# Side-chain changes in a nanobody against a Halobacteriales cyclin

The target was a cyclin from Halobacteriales.

Target sequence: MYRASDHRAAADALASIEAAAEDLDLDEETASRAADLYLSHRPDADRSKPAVIATSLYVAGRTTGETRSQQRVAEVCDVSRFTIQQRYRDMLAAAGFETPGW

Starting nanobody, numbered sequentially along the chain: DVQLVESGGGLVQPGGSLRLSCAASGDTSSIVLMGWYRQAPGKQRELVATIGKYGSTYYADSVKGRFTISRDNAKNTVYLQMNSLRPEDTAVYYCNAFVRRRFGGLEDYWGQGTLVTVSS

Folding the sequences together gives this model.
Amino acid sequence: MYRASDHRAAADALASIEAAAEDLDLDEETASRAADLYLSHRPDADRSKPAVIATSLYVAGRTTGETRSQQRVAEVCDVSRFTIQQRYRDMLAAAGFETPGW
Amino acid sequence: DVQLVESGGGLVQPGGSLRLSCAASGDTSSIVLMGWYRQAPGKQRELVATIGKYGSTYYADSVKGRFTISRDNAKNTVYLQMNSLRPEDTAVYYCNAFVRRRFGGLEDYWGQGTLVTVSS
Repeated sequence: MYRASDHRAAADALASIEAAAEDLDLDEETASRAADLYLSHRPDADRSKPAVIATSLYVAGRTTGETRSQQRVAEVCDVSRFTIQQRYRDMLAAAGFETPGW
Repeated sequence: DVQLVESGGGLVQPGGSLRLSCAASGDTSSIVLMGWYRQAPGKQRELVATIGKYGSTYYADSVKGRFTISRDNAKNTVYLQMNSLRPEDTAVYYCNAFVRRRFGGLEDYWGQGTLVTVSS
């Protein structure tokens, strides 16, 4: 019996977040926040998973005072900076930060 | 490489409790996430709970409020406290660890499994 269904899809994404947080030199609080943000915004489609991972890490840093540039996060997570730019405001709003209305 | 050894399985009555342990050895500094999966006869293996390097946890809906995952960093051991056990929790429980590869990326390792039987 092959385990082709991705029963560990959340675990794989959480492992990626932990590894990326280490590469970004983020502390324990920020890495934990990124994991929580990912779980709260878990994508329906596999193609969105890298985008949500990267955005979660970026927003977590913004909310804990450990901001990393969108470019650095994008490089570590292998997404474009534009991907983070397109998504981060909605996630900041969900985390309780006031987003620019613009 | 990383080796994982589970223990703590056994036979328990409905409503009872068990505590599973997963001891990690080898290159444990590269572990970024550990977790528990379970597989009942004739079913696919399913995720039960995970705990990250930094303490973040995830639980499957079917076990929320009844199971608690924890870790003891000094012993490189992860625990699954299982309370209010039900017959549907009967399964082989497997420990899993995601490990950073030397040349980038992640790979995971599995333990041999420990049987939990909840008899009605």

All structures and binding effects were computed rather than measured.

## S30R and F98R

In the binder, S30 of CDR1 had no steady target contact, while F98 of CDR3 rested against target A11, D12 and A15. With both changed to arginine, the binder was predicted to bind better, and this variant became the template for further changes.

R98 formed a salt bridge with target D12, although it lay near the target's like-charged R8. Binder S56 and Y58 gained hydrogen bonds to target S32 and H7, respectively. R30 found no partner, making F98R the likelier contributor, but neither change was tested alone.

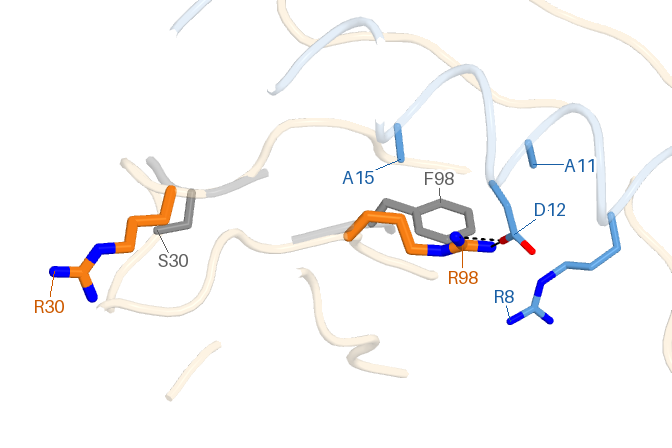
The S30R and F98R variant near target R8, A11, D12 and A15, with old side chains gray, new ones orange and target residues blue. Each close-up shows one of several predicted models, with close polar atoms joined by dashes; a bond that most other predictions lack is treated as absent in the text.

## L106M

L106 in CDR3 touched target A15. The predicted outcome for methionine was essentially unchanged affinity, so the template kept leucine. M106 made the same contact, suggesting that either hydrophobic side chain could cover this alanine.

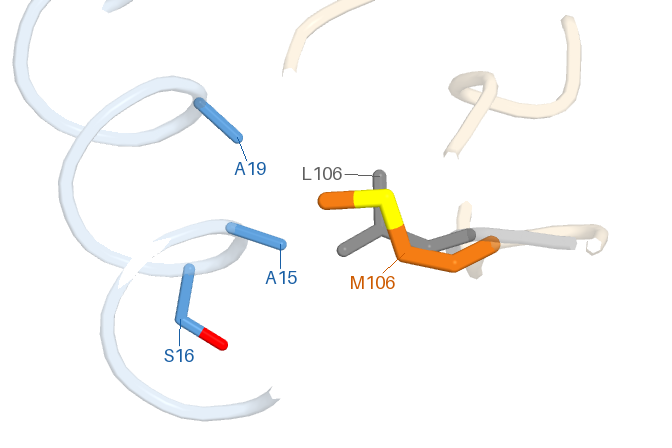
L106M beside target A15, S16 and A19.

## Y58R

Y58 in CDR2 hydrogen-bonded to target H7 and R42 and lay against H7, A10, L14 and L39. The change to arginine sharply decreased predicted affinity and was dropped. No reliable binding arrangement emerged. A flexible cation probably suited neither the hydrophobic patch nor the positive R42.

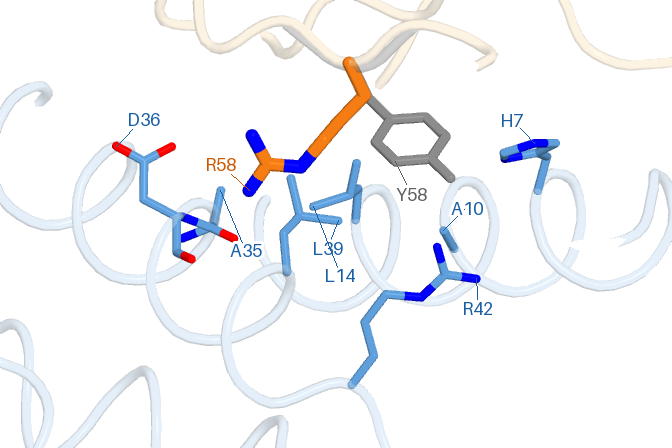
Y58R laid onto the template's pose, near target H7, L14, L39 and R42.

## L33Y

L33 in CDR1 sat against target A11 and A15. For tyrosine, the computed effect was a large decrease in binding, and leucine stayed. The variant could not be placed on the target with confidence, perhaps because the ring was too bulky for such a close approach to the helix.

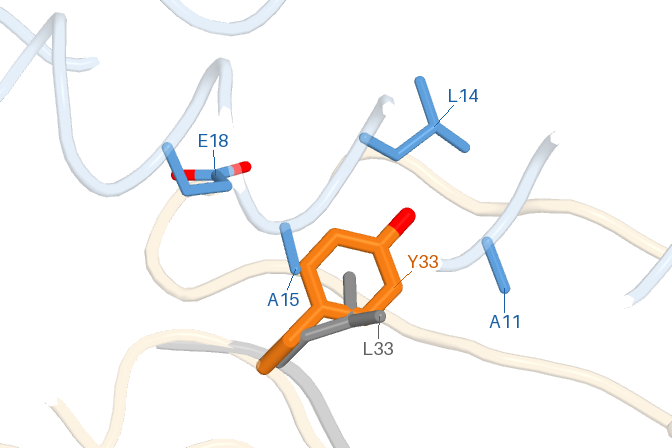
L33Y beside target A11, L14, A15 and E18.

## R100K

R100 in CDR3 touched target A19 and formed salt bridges with E22 and D23. With lysine in place, the binder was expected to bind about as well, and the template was unchanged. K100 preserved all these contacts, so a positive charge on a long side chain appeared sufficient.

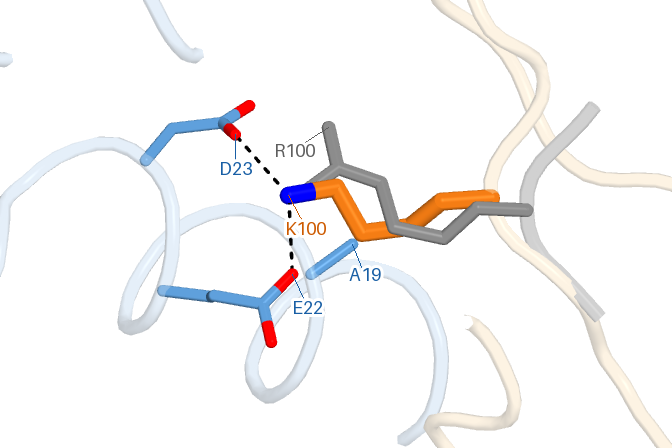
R100K beside target A19, E22 and D23.

## Y54H

Y54 in CDR2 lay against target E18, E28 and A31, with a backbone hydrogen bond to E18. The prediction for histidine was a gain of affinity, and Y54H entered the template.

H54 kept those contacts, adding a side-chain hydrogen bond to target E18 and a backbone one to S32. The gain could have come from these bonds or simply from removing tyrosine's projecting hydroxyl.

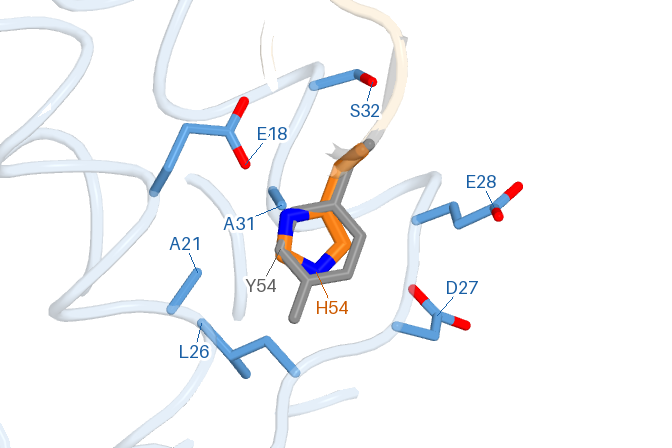
Y54H among target E18, E28, A31 and S32.

## L33G and Y59W

Binder L33 now touched target A11, L14 and A15, while Y59 in CDR2 only grazed H7. Together, the changes to glycine and tryptophan lowered predicted affinity, and neither was kept.

G33 made no steady contact, and W59 remained peripheral. Binder V32 lost its contact with target A15, while K53 and H54 lost backbone hydrogen bonds to target E18 and S32, respectively. Removing leucine's hydrophobic bulk was the likelier cause, though the pairing left this unproven.

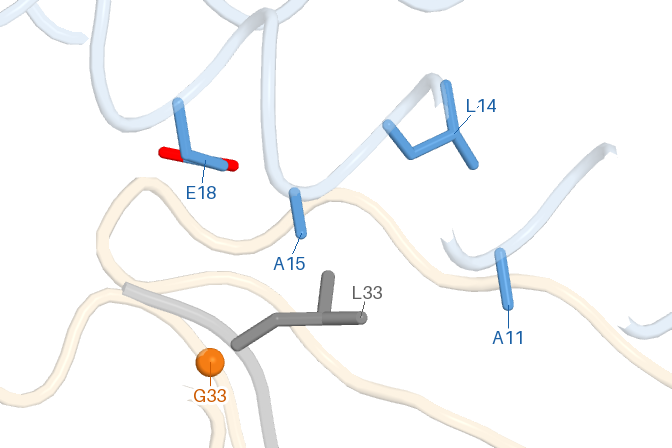
L33G beside target A11, L14, A15 and E18.

## H54F

Binder H54 hydrogen-bonded to target E18 and S32 and also touched E28 and A31. For phenylalanine, the computed change in binding was negligible, so histidine stayed.

F54 retained only the backbone hydrogen bond to target E18 but extended its packing to A21 and E22. Histidine's extra bonds therefore seemed replaceable, and the shared virtue of these two rings may have been their lack of tyrosine's hydroxyl.

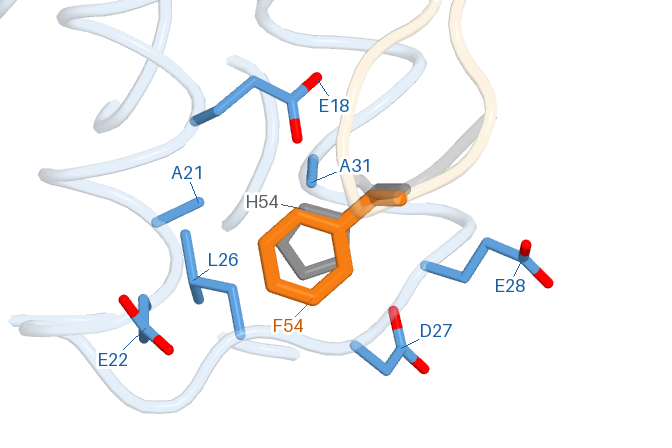
H54F among target E18, A21, E22, E28 and A31.

## L33V and Y58F

Binder L33 covered target A11, L14 and A15, and Y58 combined ring packing with hydrogen bonds to target H7 and R42. With valine and phenylalanine in their places, the binder was predicted to bind far worse, and the variant was set aside.

V33 touched target A15 and E18 but no longer A11 or L14. F58 kept the ring contacts without the hydrogen bonds, and binder V32, K53 and H54 also lost interactions. Either the shorter side chain or the missing hydroxyl could have been responsible, or both.

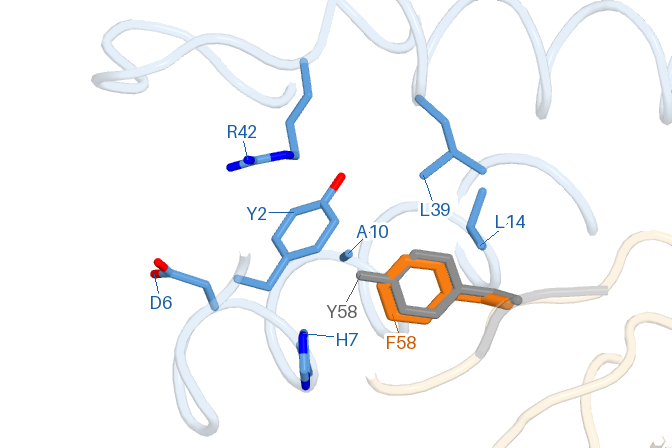
Y58F among target H7, A10, L14, L39 and R42.

## S56H

S56 in CDR2 hydrogen-bonded to target S32. The predicted outcome for histidine was a gain of affinity, and this variant became the template.

H56 lay against target S32 and A35 and hydrogen-bonded to D36, probably because its ring offered more reach and surface than serine. Binder R45 gained a backbone hydrogen bond to target R8, while H54 lost its bond to target S32 but added packing against A21 and E22.

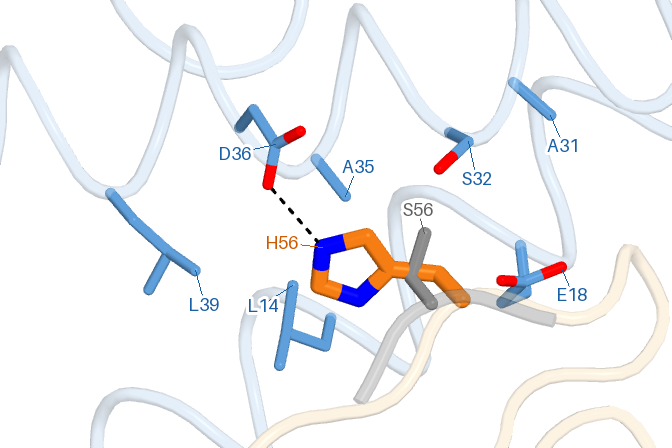
S56H beside target S32, A35 and D36.

## R100L

Binder R100 lay across target A19 and paired with E22 and D23. The change to leucine decreased modelled affinity and was not retained. L100 formed no salt bridges and only brushed A19. Given that lysine had been tolerated, the loss pointed to a need for positive charge near this acidic pair.

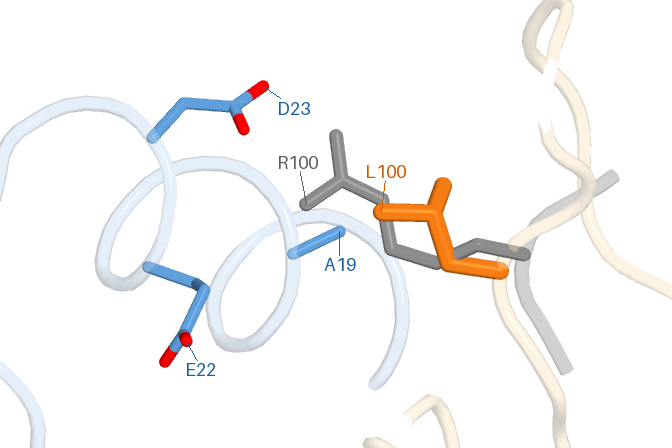
R100L beside target A19, E22 and D23.

## H56P and L106A

Binder H56 engaged target S32, A35 and D36, and L106 touched target A15. For proline and alanine together, the computed effect was a large decrease in binding, so the template stood.

P56 touched target E18, S32 and A35 but lost the hydrogen bond to D36. A106 made no steady contact, and the bond from binder R45 to target R8 disappeared. Proline may also have strained CDR2, but the two changes' effects could not be separated.

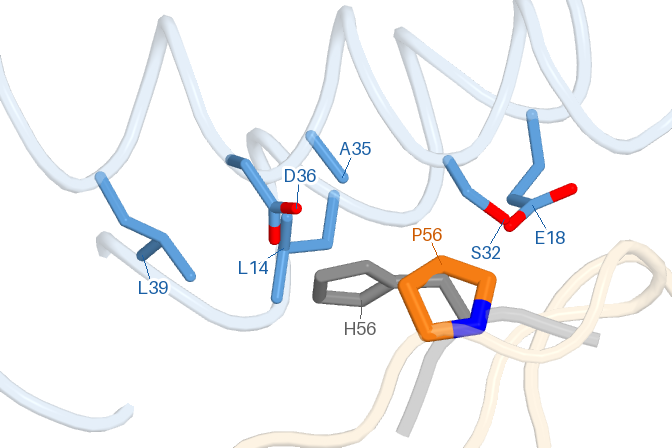
H56P beside target E18, S32, A35 and D36.

## R98Q

Binder R98 formed a salt bridge with target D12 and touched A15. With glutamine in place, the binder was predicted to bind about the same, and arginine stayed.

Q98 kept only the A15 contact, and binder R45 lost its bond to target R8. Binder D108, however, gained a salt bridge with R8. That exchange may have compensated, making the D12 bridge dispensable.

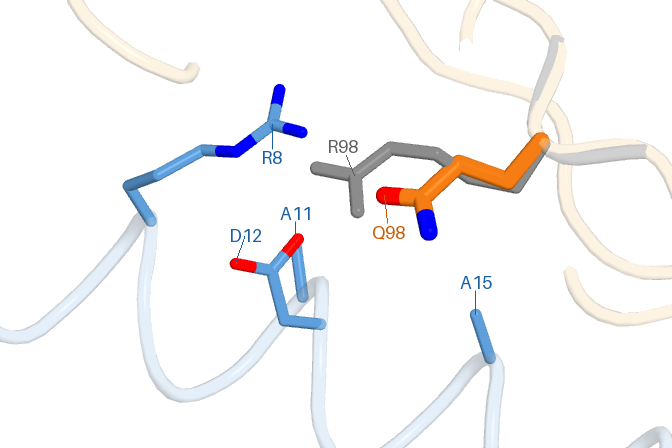
R98Q beside target R8, A11, D12 and A15.

## T50V

T50 in CDR2 made only glancing contact with target A11 and L14. The prediction for valine was a loss of affinity, and threonine was retained.

V50 settled against A11, but binder R45 and K53 lost their backbone hydrogen bonds to the target, and H54 lost contact with target A21. Since valine and threonine are similar in size, the hydroxyl may have helped position the surrounding binding surface.

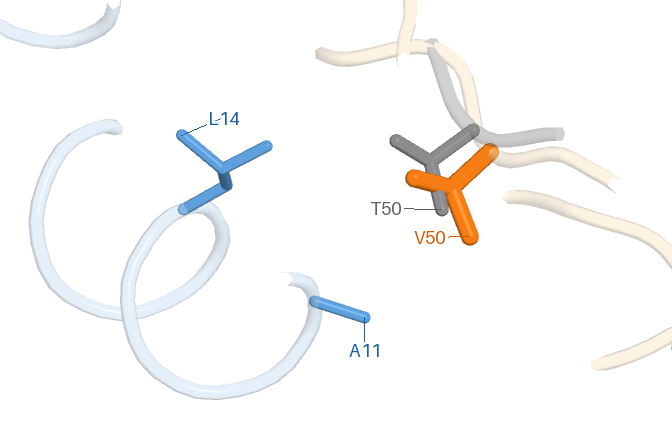
T50V beside target A11 and L14.

## Y58H

Binder Y58 still covered target A10, L14 and L39 while hydrogen-bonding to H7 and R42. The change to histidine greatly reduced predicted affinity and was discarded. No dependable complex was obtained. The smaller ring presumably could not both cover the patch and reach the polar partners.

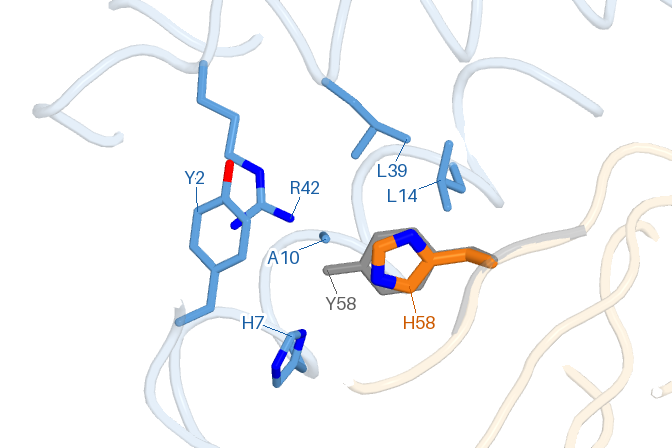
Y58H laid onto the template's pose, near target H7, L14, L39 and R42.

## Y58E

Glutamate next replaced the same tyrosine, which bridged target H7 and R42 beside the hydrophobic patch. The computed effect was a large decrease in binding, and Y58 stayed. The binder's placement was again uncertain. Although glutamate could in principle pair with R42, charge apparently could not substitute for a hydroxyl-bearing ring.

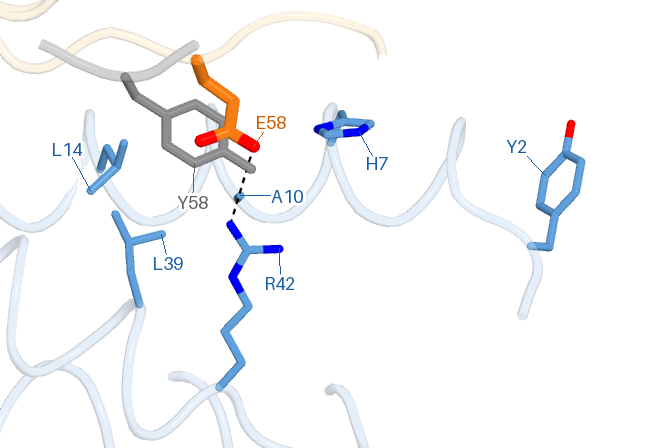
Y58E among target H7, A10, L14, L39 and R42.

## R98K

Binder R98 paired with target D12 and rested on A15. With lysine in place, the binder was expected to bind much as before, and the template was unchanged. K98 kept both contacts and added target A11, consistent with a position that accepted several long polar side chains.

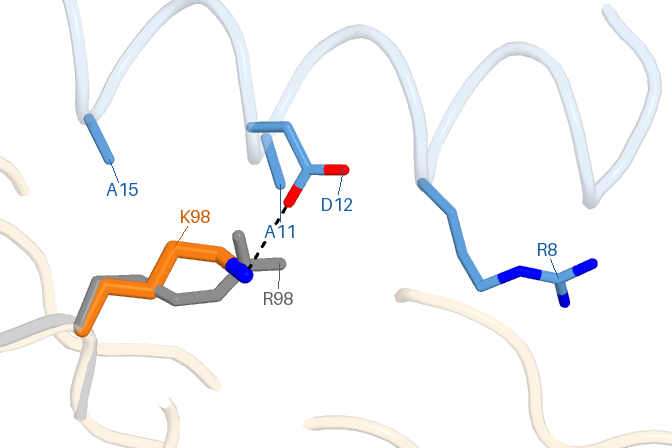
R98K beside target R8, A11, D12 and A15.

## The resulting design

The best design carried S30R, Y54H, S56H and F98R. It had a confidently modelled interface and was predicted to bind far better than the starting nanobody.

Final sequence: DVQLVESGGGLVQPGGSLRLSCAASGDTSRIVLMGWYRQAPGKQRELVATIGKHGHTYYADSVKGRFTISRDNAKNTVYLQMNSLRPEDTAVYYCNARVRRRFGGLEDYWGQGTLVTVSS

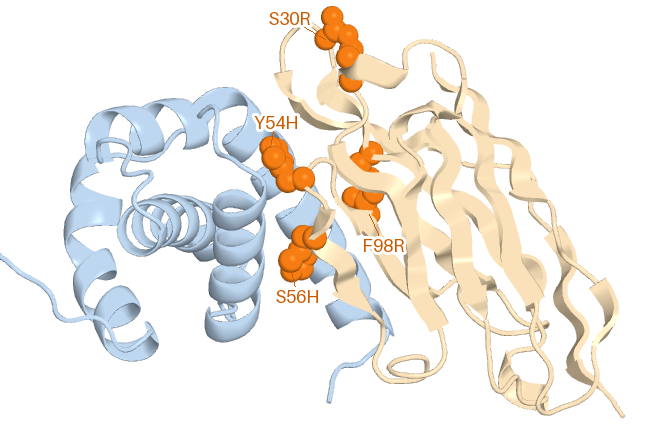
The final complex, with the target pale blue, the binder pale orange and the changed side chains as orange spheres.

## What the predictions favored

The predictions favored an interface built on binder Y58 and L33. Tyrosine matched a hydrophobic patch edged by target H7 and R42, while leucine fitted against target A11, L14 and A15. Every variant altering either residue fared worse, although some carried a second change.

Around this core, the preferred binder had a long cation at 100 facing target E22 and D23, histidine at 56 reaching target D36, and histidine or phenylalanine at 54. Position 98 accepted arginine, lysine or glutamine, and 106 accepted leucine or methionine.

The predictions argued against arginine, histidine or glutamate at 58, tyrosine at 33, leucine at 100 and valine at 50. Shrinking L33, removing the Y58 hydroxyl, placing proline at 56 and trimming L106 also looked risky, though each was tested only in a pair.